# Reading an antibody interface on a DUF2642 protein

The surface this antibody Fv covers is built mostly from strands and the loops that join them. It belongs to a DUF2642 domain-containing protein from Paenibacillus, and it offers varied chemistry: a basic strand, a turn containing aspartate and glycine, a hydrophobic strand and a cluster of acidic side chains.

Target sequence: MIEELRIAAMYHQRVILTLQDGDLITGVVEMSTDPTRVKIRCIDGLVWVPYEDIVNVNRLITLH

Starting binder: VH: QVQLVQSGAEVKKPGSSVKVSCKASGGDFKEGVLHWVRQAPGQGLEWMGEILLSNGRTDYNQRFKGRVTITADESTSTAYMELSSLRSEDTAVYYCARTRYNDDASLIDIWGQGTLVTVSS VL: DIVMTQTPLSLSVTPGQPASISCRSSQSLLESNGINDLHWYLQKPGQSPQLLIYEGSNRASGVPDRFSGSGSGTDFTLKISRVEAEDVGVYYCMQIFQLPLTFGQGTKLEIK

Here is the predicted structure of the unmutated complex.
């Protein structure tokens, strides 16, 4: 999972994160050096999600 | 356009707490990220933390080590920042600021007028 | 924490002359898509900060075209082609690459 998010950040990919509480966070993974959280650019703004809160990652790798 | 109006100046003693309010008018309150930034007299800007208004998720500058609590009340369109265990070093102007929804640039471009908190014995 | 270093800390400029402010970060702010996570703010006397430049080089809405931003990675520059009296205040760079969000120390611009 952490490696999948690192790849998504490297390629500036959109993801859907499923959190432990059932929430979904959708956005583009951005680069950060934070060892405990993933940086997501959402429509609302920048959000940092602790890796321990994430139960699933879906990468949306569609380019048009 | 969204405006942010903050509560008035406060004078506090060391060891007490302060809760500053930030009321939004115009726009949709649940859109965007709301930040708290402080500025000690004659000094620069220091980020304290943020709240994602759509779901209440928060992040804090760890330099405050649990002394900061950021909340929001949708029914009154008001965000709050509570700083506990006040010290004289906490004397500052406290700003709320937020992003606009539907702007992937994550621009922090809407600022409140600031709230002076003075901590003195 | 990412340290943001501004130079100069103070600047006195004759009206109509150019001004240049430097901001250096302790690590790269460049994202994989070529966007730099760096904003510039102006705090006029007695006012809240206002956004001038976002993502290194884009002018915010309503900002005059005499303001320009350039640079990438760790070195960024804000330029004012012709300083006007209304440009007086303190200029801050801010990074949004990672938490905590951090600002430079500020550059005070005065008219001489």
């Amino acid at each position: 999972m952490i490696e999948e998010l690192r790849i998504a950040a490297m390629y500036h990919q959109r993801v859907i994160l499923t959190l432990q509480d059932g929430d979904l966070i959708t956005g583009v993974v951005e680069m950060s050096t934070d060892p405990t959280r993933v940086k997501i650019r959402c429509i609302d703004g920048l959000v940092w999600v602790p890796y321990e809160d994430i139960v699933n990652v879906n990468r949306l790798i569609t380019l048009h | 356009q969204v405006q942010l109006v903050q509560s008035g100046a406060e004078v506090k003693k060391p060891g007490s707490s302060v809760k500053v309010s930030c009321k939004a008018s115009g726009g949709d309150f649940k859109e965007g990220v709301l930040h708290w930034v402080r500025q000690a007299p004659g000094q620069g800007l220091e980020w304290m933390g943020e709240i994602l208004l759509s779901n209440g998720r928060t992040d804090y500058n760890q330099r405050f080590k649990g002394r900061v609590t950021i909340t929001a009340d949708e029914s009154t369109s008001t965000a709050y920042m509570e700083l506990s265990s006040l010290r004289s070093e906490d004397t500052a102007v406290y700003y709320c600021a937020r992003t606009r929804y539907n702007d992937d640039a994550s621009l922090i471009d809407i600022w409140g007028q600031g709230t002076l908190v003075t901590v003195s014995s | 924490d990412i340290v943001m270093t501004q130079t100069p800390l103070s600047l006195s400029v004759t009206p109509g002359q150019p001004a240049s402010i430097s901001c250096r970060s302790s690590q790269s702010l460049l994202e994989s898509n070529g966007i730099n996570d760096l904003h510039w703010y102006l705090q006029k006397p007695g006012q809240s900060p206002q956004l001038l430049i976002y993502e290194g080089s884009n002018r915010a809405s309503g900002v005059p075209d005499r303001f320009s931003g350039s640079g990438s990675g760790t070195d960024f520059t804000l330029k004012i082609s012709r300083v006007e009296a209304e440009d007086v205040g303190v200029y801050y760079c801010m990074q949004i690459f990672q938490l905590p969000l951090t600002f430079g120390q500020g550059t005070k611009l005065e008219i001489k």

Every structure and outcome here is computed, with a prediction standing in for an experiment. HC and LC mark the binder's heavy and light chains, each numbered sequentially. Each step edits the best design so far and is compared with it.

## The central turn

Step 1 makes the edit HC S106E, and the predicted hold on the target loosens. HC Ser106, in CDR-H3, hydrogen-bonds to target Arg41 and rests against target Leu46. A glutamate might seem a natural partner for arginine, but the variant cannot be placed reliably on the target, so its contacts offer no explanation. The serine stays.

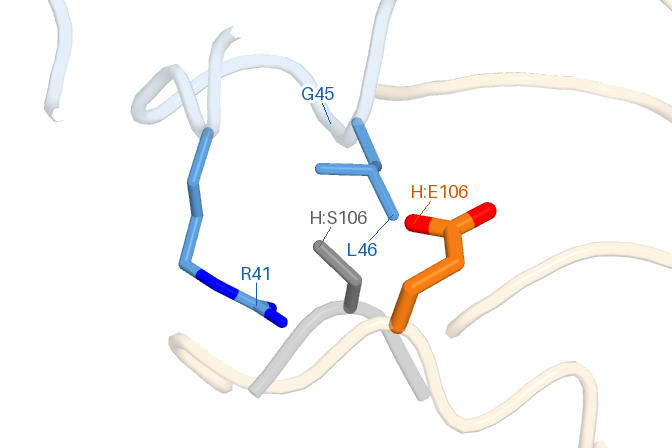
HC S106E is shown near target Arg41, Gly45 and Leu46, with the old side chain gray, the new one orange and target residues blue. The close-ups each come from a single predicted structure, whose polar contacts are dashed; only those that persist from model to model count as bonds in the text.

In step 2, HC V33I sends predicted binding up. The CDR-H1 valine touches only Gly45 of the target's turn, while isoleucine reaches target Asp44 too. Glycine leaves the backbone exposed, and the extra carbon probably covers it more fully. A few LC contacts with target Met31, Ser32 and Thr33 slip away, but the edit is carried forward.

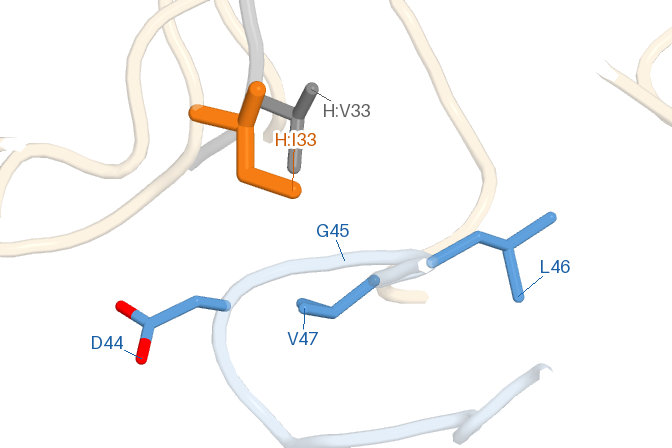
HC V33I is shown with target Asp44, Gly45, Leu46 and Val47.

Step 3 pairs HC I33T with HC S106T and greatly weakens the modelled association. Beforehand, HC Ile33 covers target Asp44 and Gly45, and HC Ser106 meets target Leu46. Afterward there is no trustworthy structure to inspect. Threonine adds polarity at one site and a branch at the other, and either could be responsible. Neither is kept.

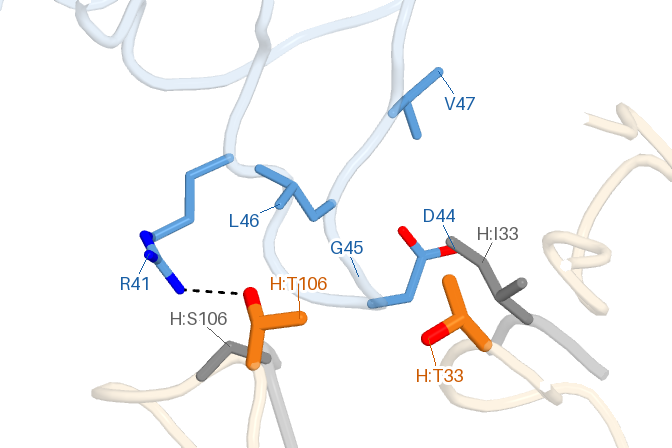
HC I33T and HC S106T appear with target Arg41 and Asp44 through Val47.

## The charged flanks

Step 4 combines HC S54R and LC I96D, and predicted affinity improves. HC Ser54, in CDR-H2, only grazes target Asp44. Arginine forms salt bridges with target Asp23 and Asp44 and hydrogen-bonds to the backbone of target Leu24. In CDR-L3, LC Asp96 keeps the isoleucine's backbone bond to target Lys39 and its contact with target Leu46.

Elsewhere, HC Ser106 gains bonds to the backbone of target Ile43 and Asp44, while some CDR-H3 packing against the turn is lost. The arginine looks the likelier contributor, though this step cannot separate the edits. Both are carried forward.

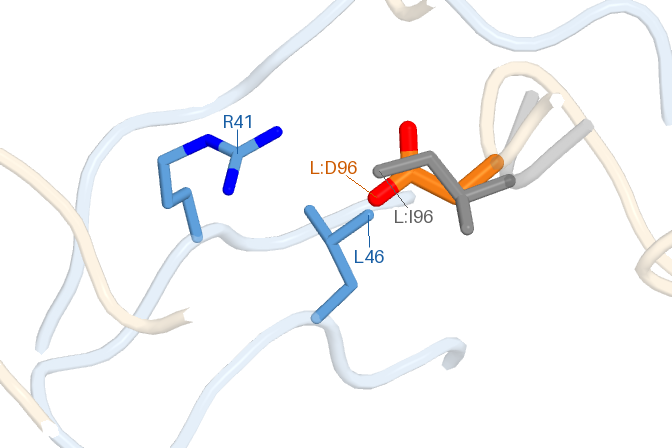
LC I96D is shown beside target Arg41 and Leu46.

With HC D59Y and LC E31M in place at step 5, the binder is predicted to underperform the best design so far. HC Asp59 pairs with target Arg37, whereas tyrosine lies against target Val47 and Trp48. LC Glu31 pairs with target Lys39 and bonds to the backbone of target Met31, whereas methionine keeps only a contact with target Glu30. Losing salt bridges to the basic strand probably outweighs both the new packing and the relief of like charges near Glu30. The pair is dropped.

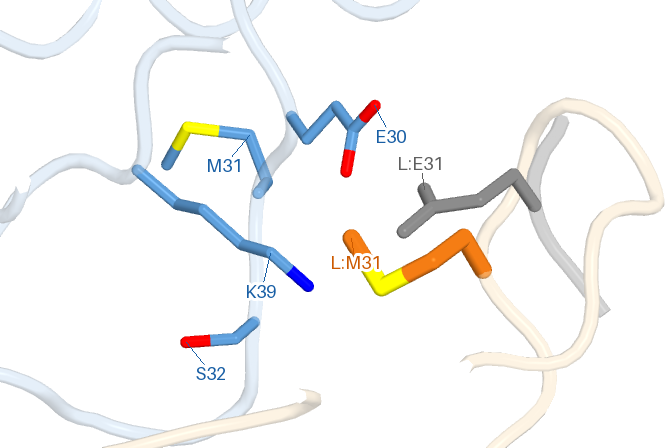
LC E31M appears with target Glu30, Met31, Ser32 and Lys39.

## Heavy-chain loops around the turn

Step 6 introduces HC N55R and HC S106Q, and the computed hold is far looser. At HC position 55, a hydrogen bond to target Asp23 becomes a salt bridge, with added contacts to target Leu24 and Ile25. However, HC Arg54 loses its own links to Asp23 and Leu24, suggesting that the arginines compete.

HC Gln106 spreads over the turn but gives up the serine's bond to the backbone of target Asp44, and HC Tyr101 leaves target Ile43. New contacts can come at the expense of existing ones. Neither edit is kept.

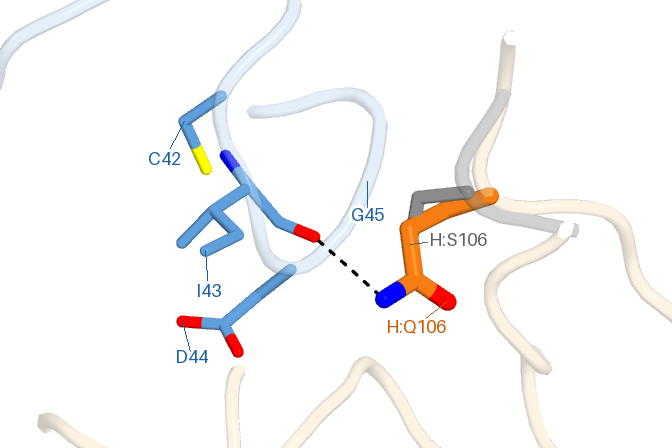
HC S106Q is shown with target Cys42, Ile43, Asp44 and Gly45.

In step 7, HC R54S with HC S106E sends predicted binding sharply down. The edits remove the arginine bridging target Asp23 and Asp44 and the serine bonded to the turn's backbone. The resulting complex is too uncertain to read, though shifting charge toward negative near these aspartates plausibly hurts. Both are discarded.

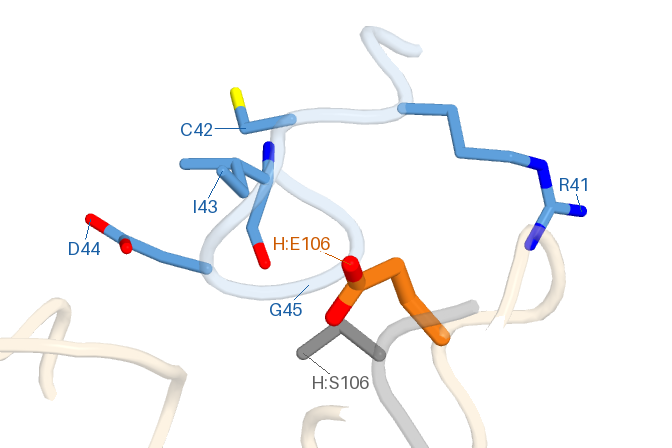
HC S106E appears with target Arg41 through Gly45.

Step 8 tries HC I33V with HC A105G, which weakens the modelled association. Valine retains contact with target Gly45 but loses target Asp44. HC Ala105 has no consistent partner, and glycine there merely brushes target Ile43. HC Ser106 also trades its bonds to the turn's backbone for one to target Arg41. The result agrees with step 2, although a more flexible CDR-H3 may contribute. Isoleucine and alanine stay.

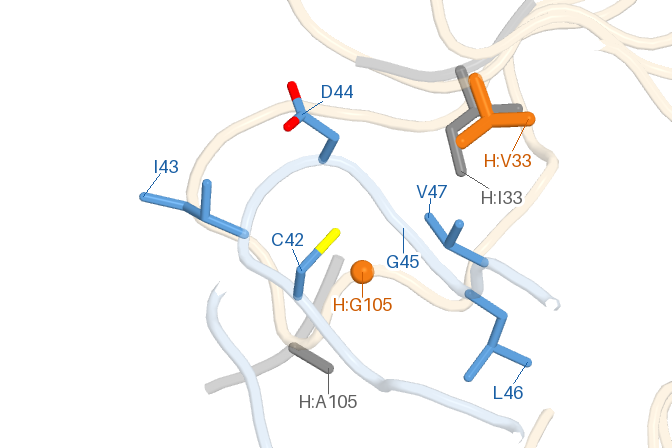
HC I33V and HC A105G are shown with target Cys42 through Val47.

Step 9 brings HC E31D and HC R57H, and predicted affinity is badly compromised. HC Glu31 skims target Asp44, and the shorter aspartate puts its negative charge close to that residue. HC Arg57 lies against target Leu19 and forms salt bridges with target Asp21 and Asp53. Histidine, shorter and mostly neutral, only grazes target Trp48 and Pro50. Repulsion and lost bridges could both matter, and the pair is dropped.

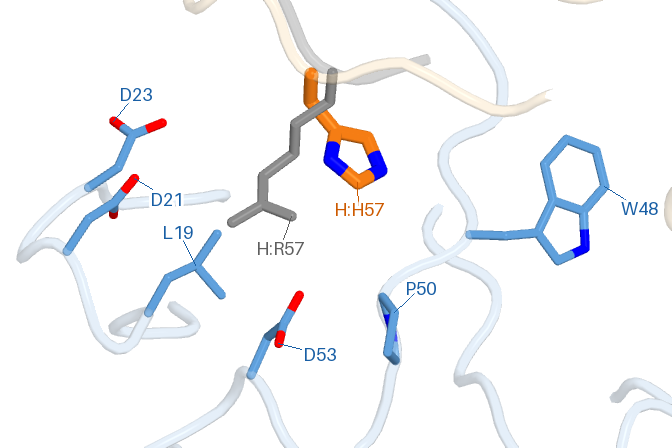
HC R57H appears with target Leu19, Asp21, Asp23, Trp48, Pro50 and Asp53.

## The strands and the acidic cluster

With LC F97Y and LC L101Y in place at step 10, the binder is predicted to outbind the best design so far. LC position 97 keeps its backbone bond to target Lys39 but loses contact with target Met31. LC Leu101 scarcely reaches target Trp48, whereas tyrosine both leans on it and hydrogen-bonds to it. A ring with a hydroxyl suits tryptophan's broad face and polar nitrogen, which may explain the gain, though neither edit is tested alone. Both are carried forward.

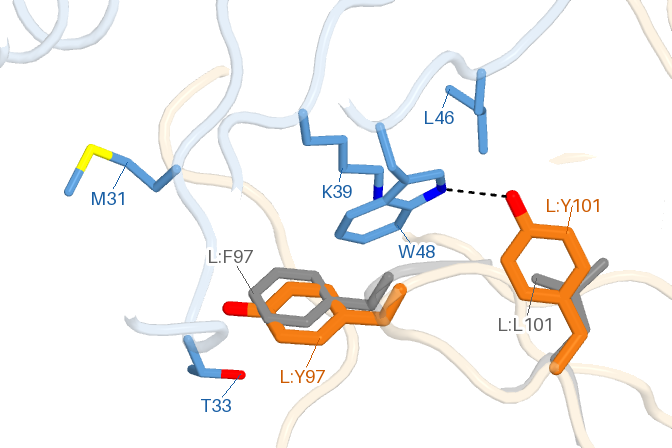
LC F97Y and LC L101Y are shown with target Met31, Thr33, Lys39, Leu46 and Trp48.

Step 11 makes the edits HC R54E and LC I35F, and the expected hold is much looser. Glutamate loses the arginine's bridges to target Asp23 and Asp44 and its bond to target Leu24, leaving a faint touch on Asp44. HC Leu52 loses that aspartate too. LC Ile35 only brushes target Arg41, and phenylalanine finds no lasting partner. Charge reversal beside the aspartates is the more plausible cause. Neither edit is kept.

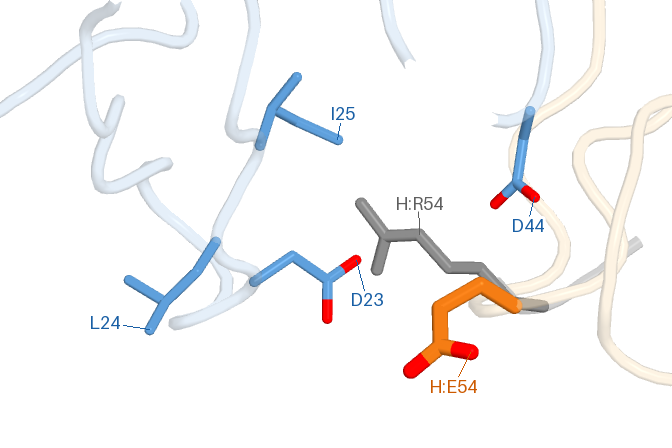
HC R54E appears with target Asp23, Leu24, Ile25 and Asp44.

In step 12, HC R54K with LC L99I takes predicted binding down. Lysine keeps the charge but forms none of the arginine's bonds, only skimming target Leu24, Ile25 and Asp44. LC Ile99 meets target Arg37 and Trp48 just as leucine does, while LC Glu55 loses a salt bridge to target Arg41. Arginine's broad, forked tip may span partners that lysine cannot, although the LC edit could share the cost. Both are discarded.

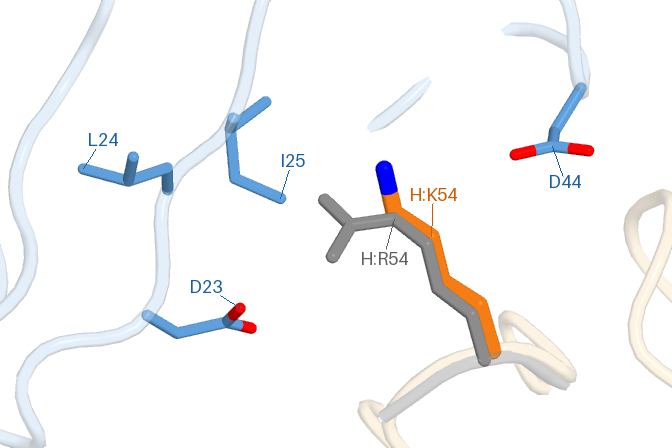
HC R54K is shown with target Asp23, Leu24, Ile25 and Asp44.

Step 13, LC D37W, greatly weakens the modelled association. This CDR-L1 aspartate forms salt bridges with target Lys39 and Arg41, despite lying near target Glu30. Tryptophan settles against target Glu30, Arg41 and Leu46 but pairs with neither positive charge. Here the loss belongs to a single edit, and it suggests that bulk cannot replace charge pairing at this spot. The aspartate stays.

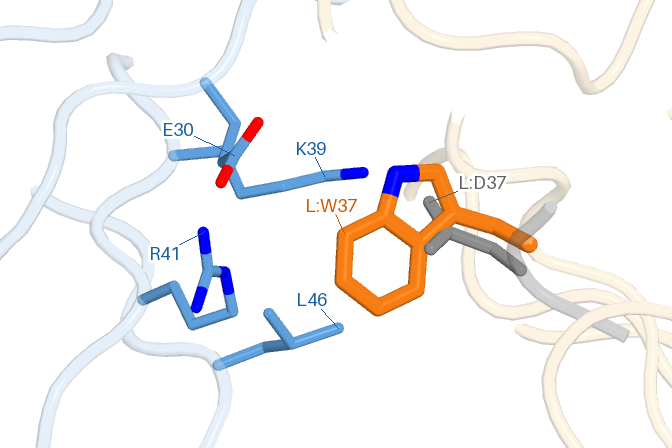
LC D37W appears with target Glu30, Lys39, Arg41 and Leu46.

Step 14 combines HC R54Q and LC Y97N, and predicted affinity is compromised. Neutral glutamine exchanges the arginine's salt bridges and hydrogen bond for glancing contacts with target Ile25 and Asp44. LC Asn97 preserves the bond to target Lys39, which comes from the binder's backbone. The bridge between LC Glu55 and target Arg41 again disappears. Lost charge pairing is a likely explanation, and the edits are dropped.

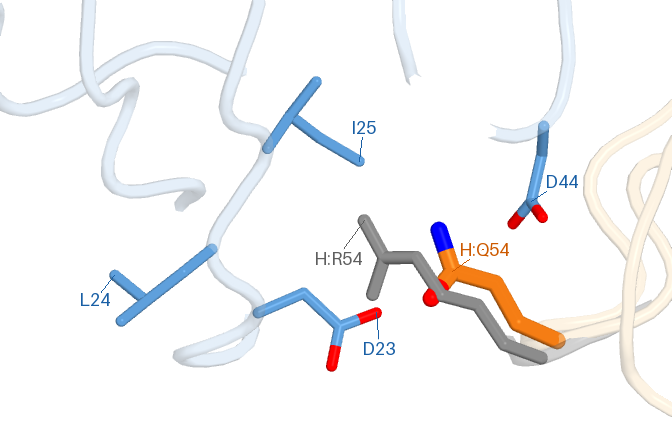
HC R54Q is shown with target Asp23, Leu24, Ile25 and Asp44.

With HC R57V and HC T99I in place at step 15, the binder is predicted to fall far short of the best design so far. Valine loses the arginine's contacts with target Leu19, Asp21 and Asp53. Isoleucine loses the threonine's hydrogen bond to the backbone of target Asp44 and hardly reaches that residue. HC Ser106 also releases the turn's backbone, although HC Tyr101 gains contacts with target Arg41 and Gly45. Both edits remove polar links, so either may be costly, and neither is kept.

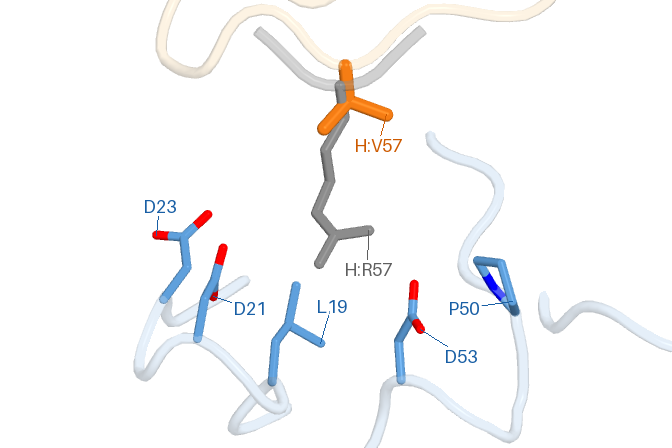
HC R57V appears with target Leu19, Asp21, Asp23, Pro50 and Asp53.

## The whole interface

The best design overall comes from step 10 and is predicted to bind far better than the start. It carries HC V33I, HC S54R, LC I96D, LC F97Y and LC L101Y.

Its sequence: VH: QVQLVQSGAEVKKPGSSVKVSCKASGGDFKEGILHWVRQAPGQGLEWMGEILLRNGRTDYNQRFKGRVTITADESTSTAYMELSSLRSEDTAVYYCARTRYNDDASLIDIWGQGTLVTVSS VL: DIVMTQTPLSLSVTPGQPASISCRSSQSLLESNGINDLHWYLQKPGQSPQLLIYEGSNRASGVPDRFSGSGSGTDFTLKISRVEAEDVGVYYCMQDYQLPYTFGQGTKLEIK

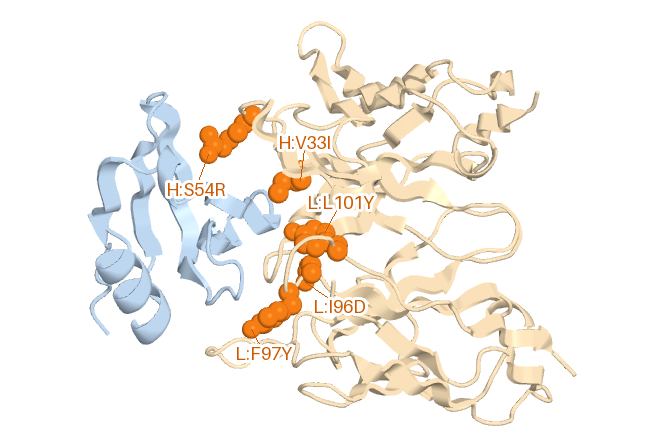
The final complex shows the target in pale blue and the binder in pale orange, with side chains that differ from the start as orange spheres.

The predictions favor opposite charges on the two flanks. Arginines at HC 54 and 57 reach target Asp21, Asp23, Asp44 and Asp53. Acidic side chains at HC 59 and LC 31, 37 and 55 meet target Arg37, Lys39 and Arg41, with the clearest evidence for LC Asp37.

At the central turn, they favor isoleucine over valine at HC 33, and small hydroxyl side chains, HC Thr99 and Ser106, that bond to the target's backbone. Beside target Trp48, the preferred design places LC Leu99 and the aromatic LC Tyr101.

The predictions argue against replacing either arginine, even with lysine at HC 54, and against adding a competing arginine at HC 55, enlarging HC 106 or trading salt bridges for hydrophobic bulk. Most of these preferences come from paired edits, so they are less certain than those tested singly at HC 33, HC 106 and LC 37.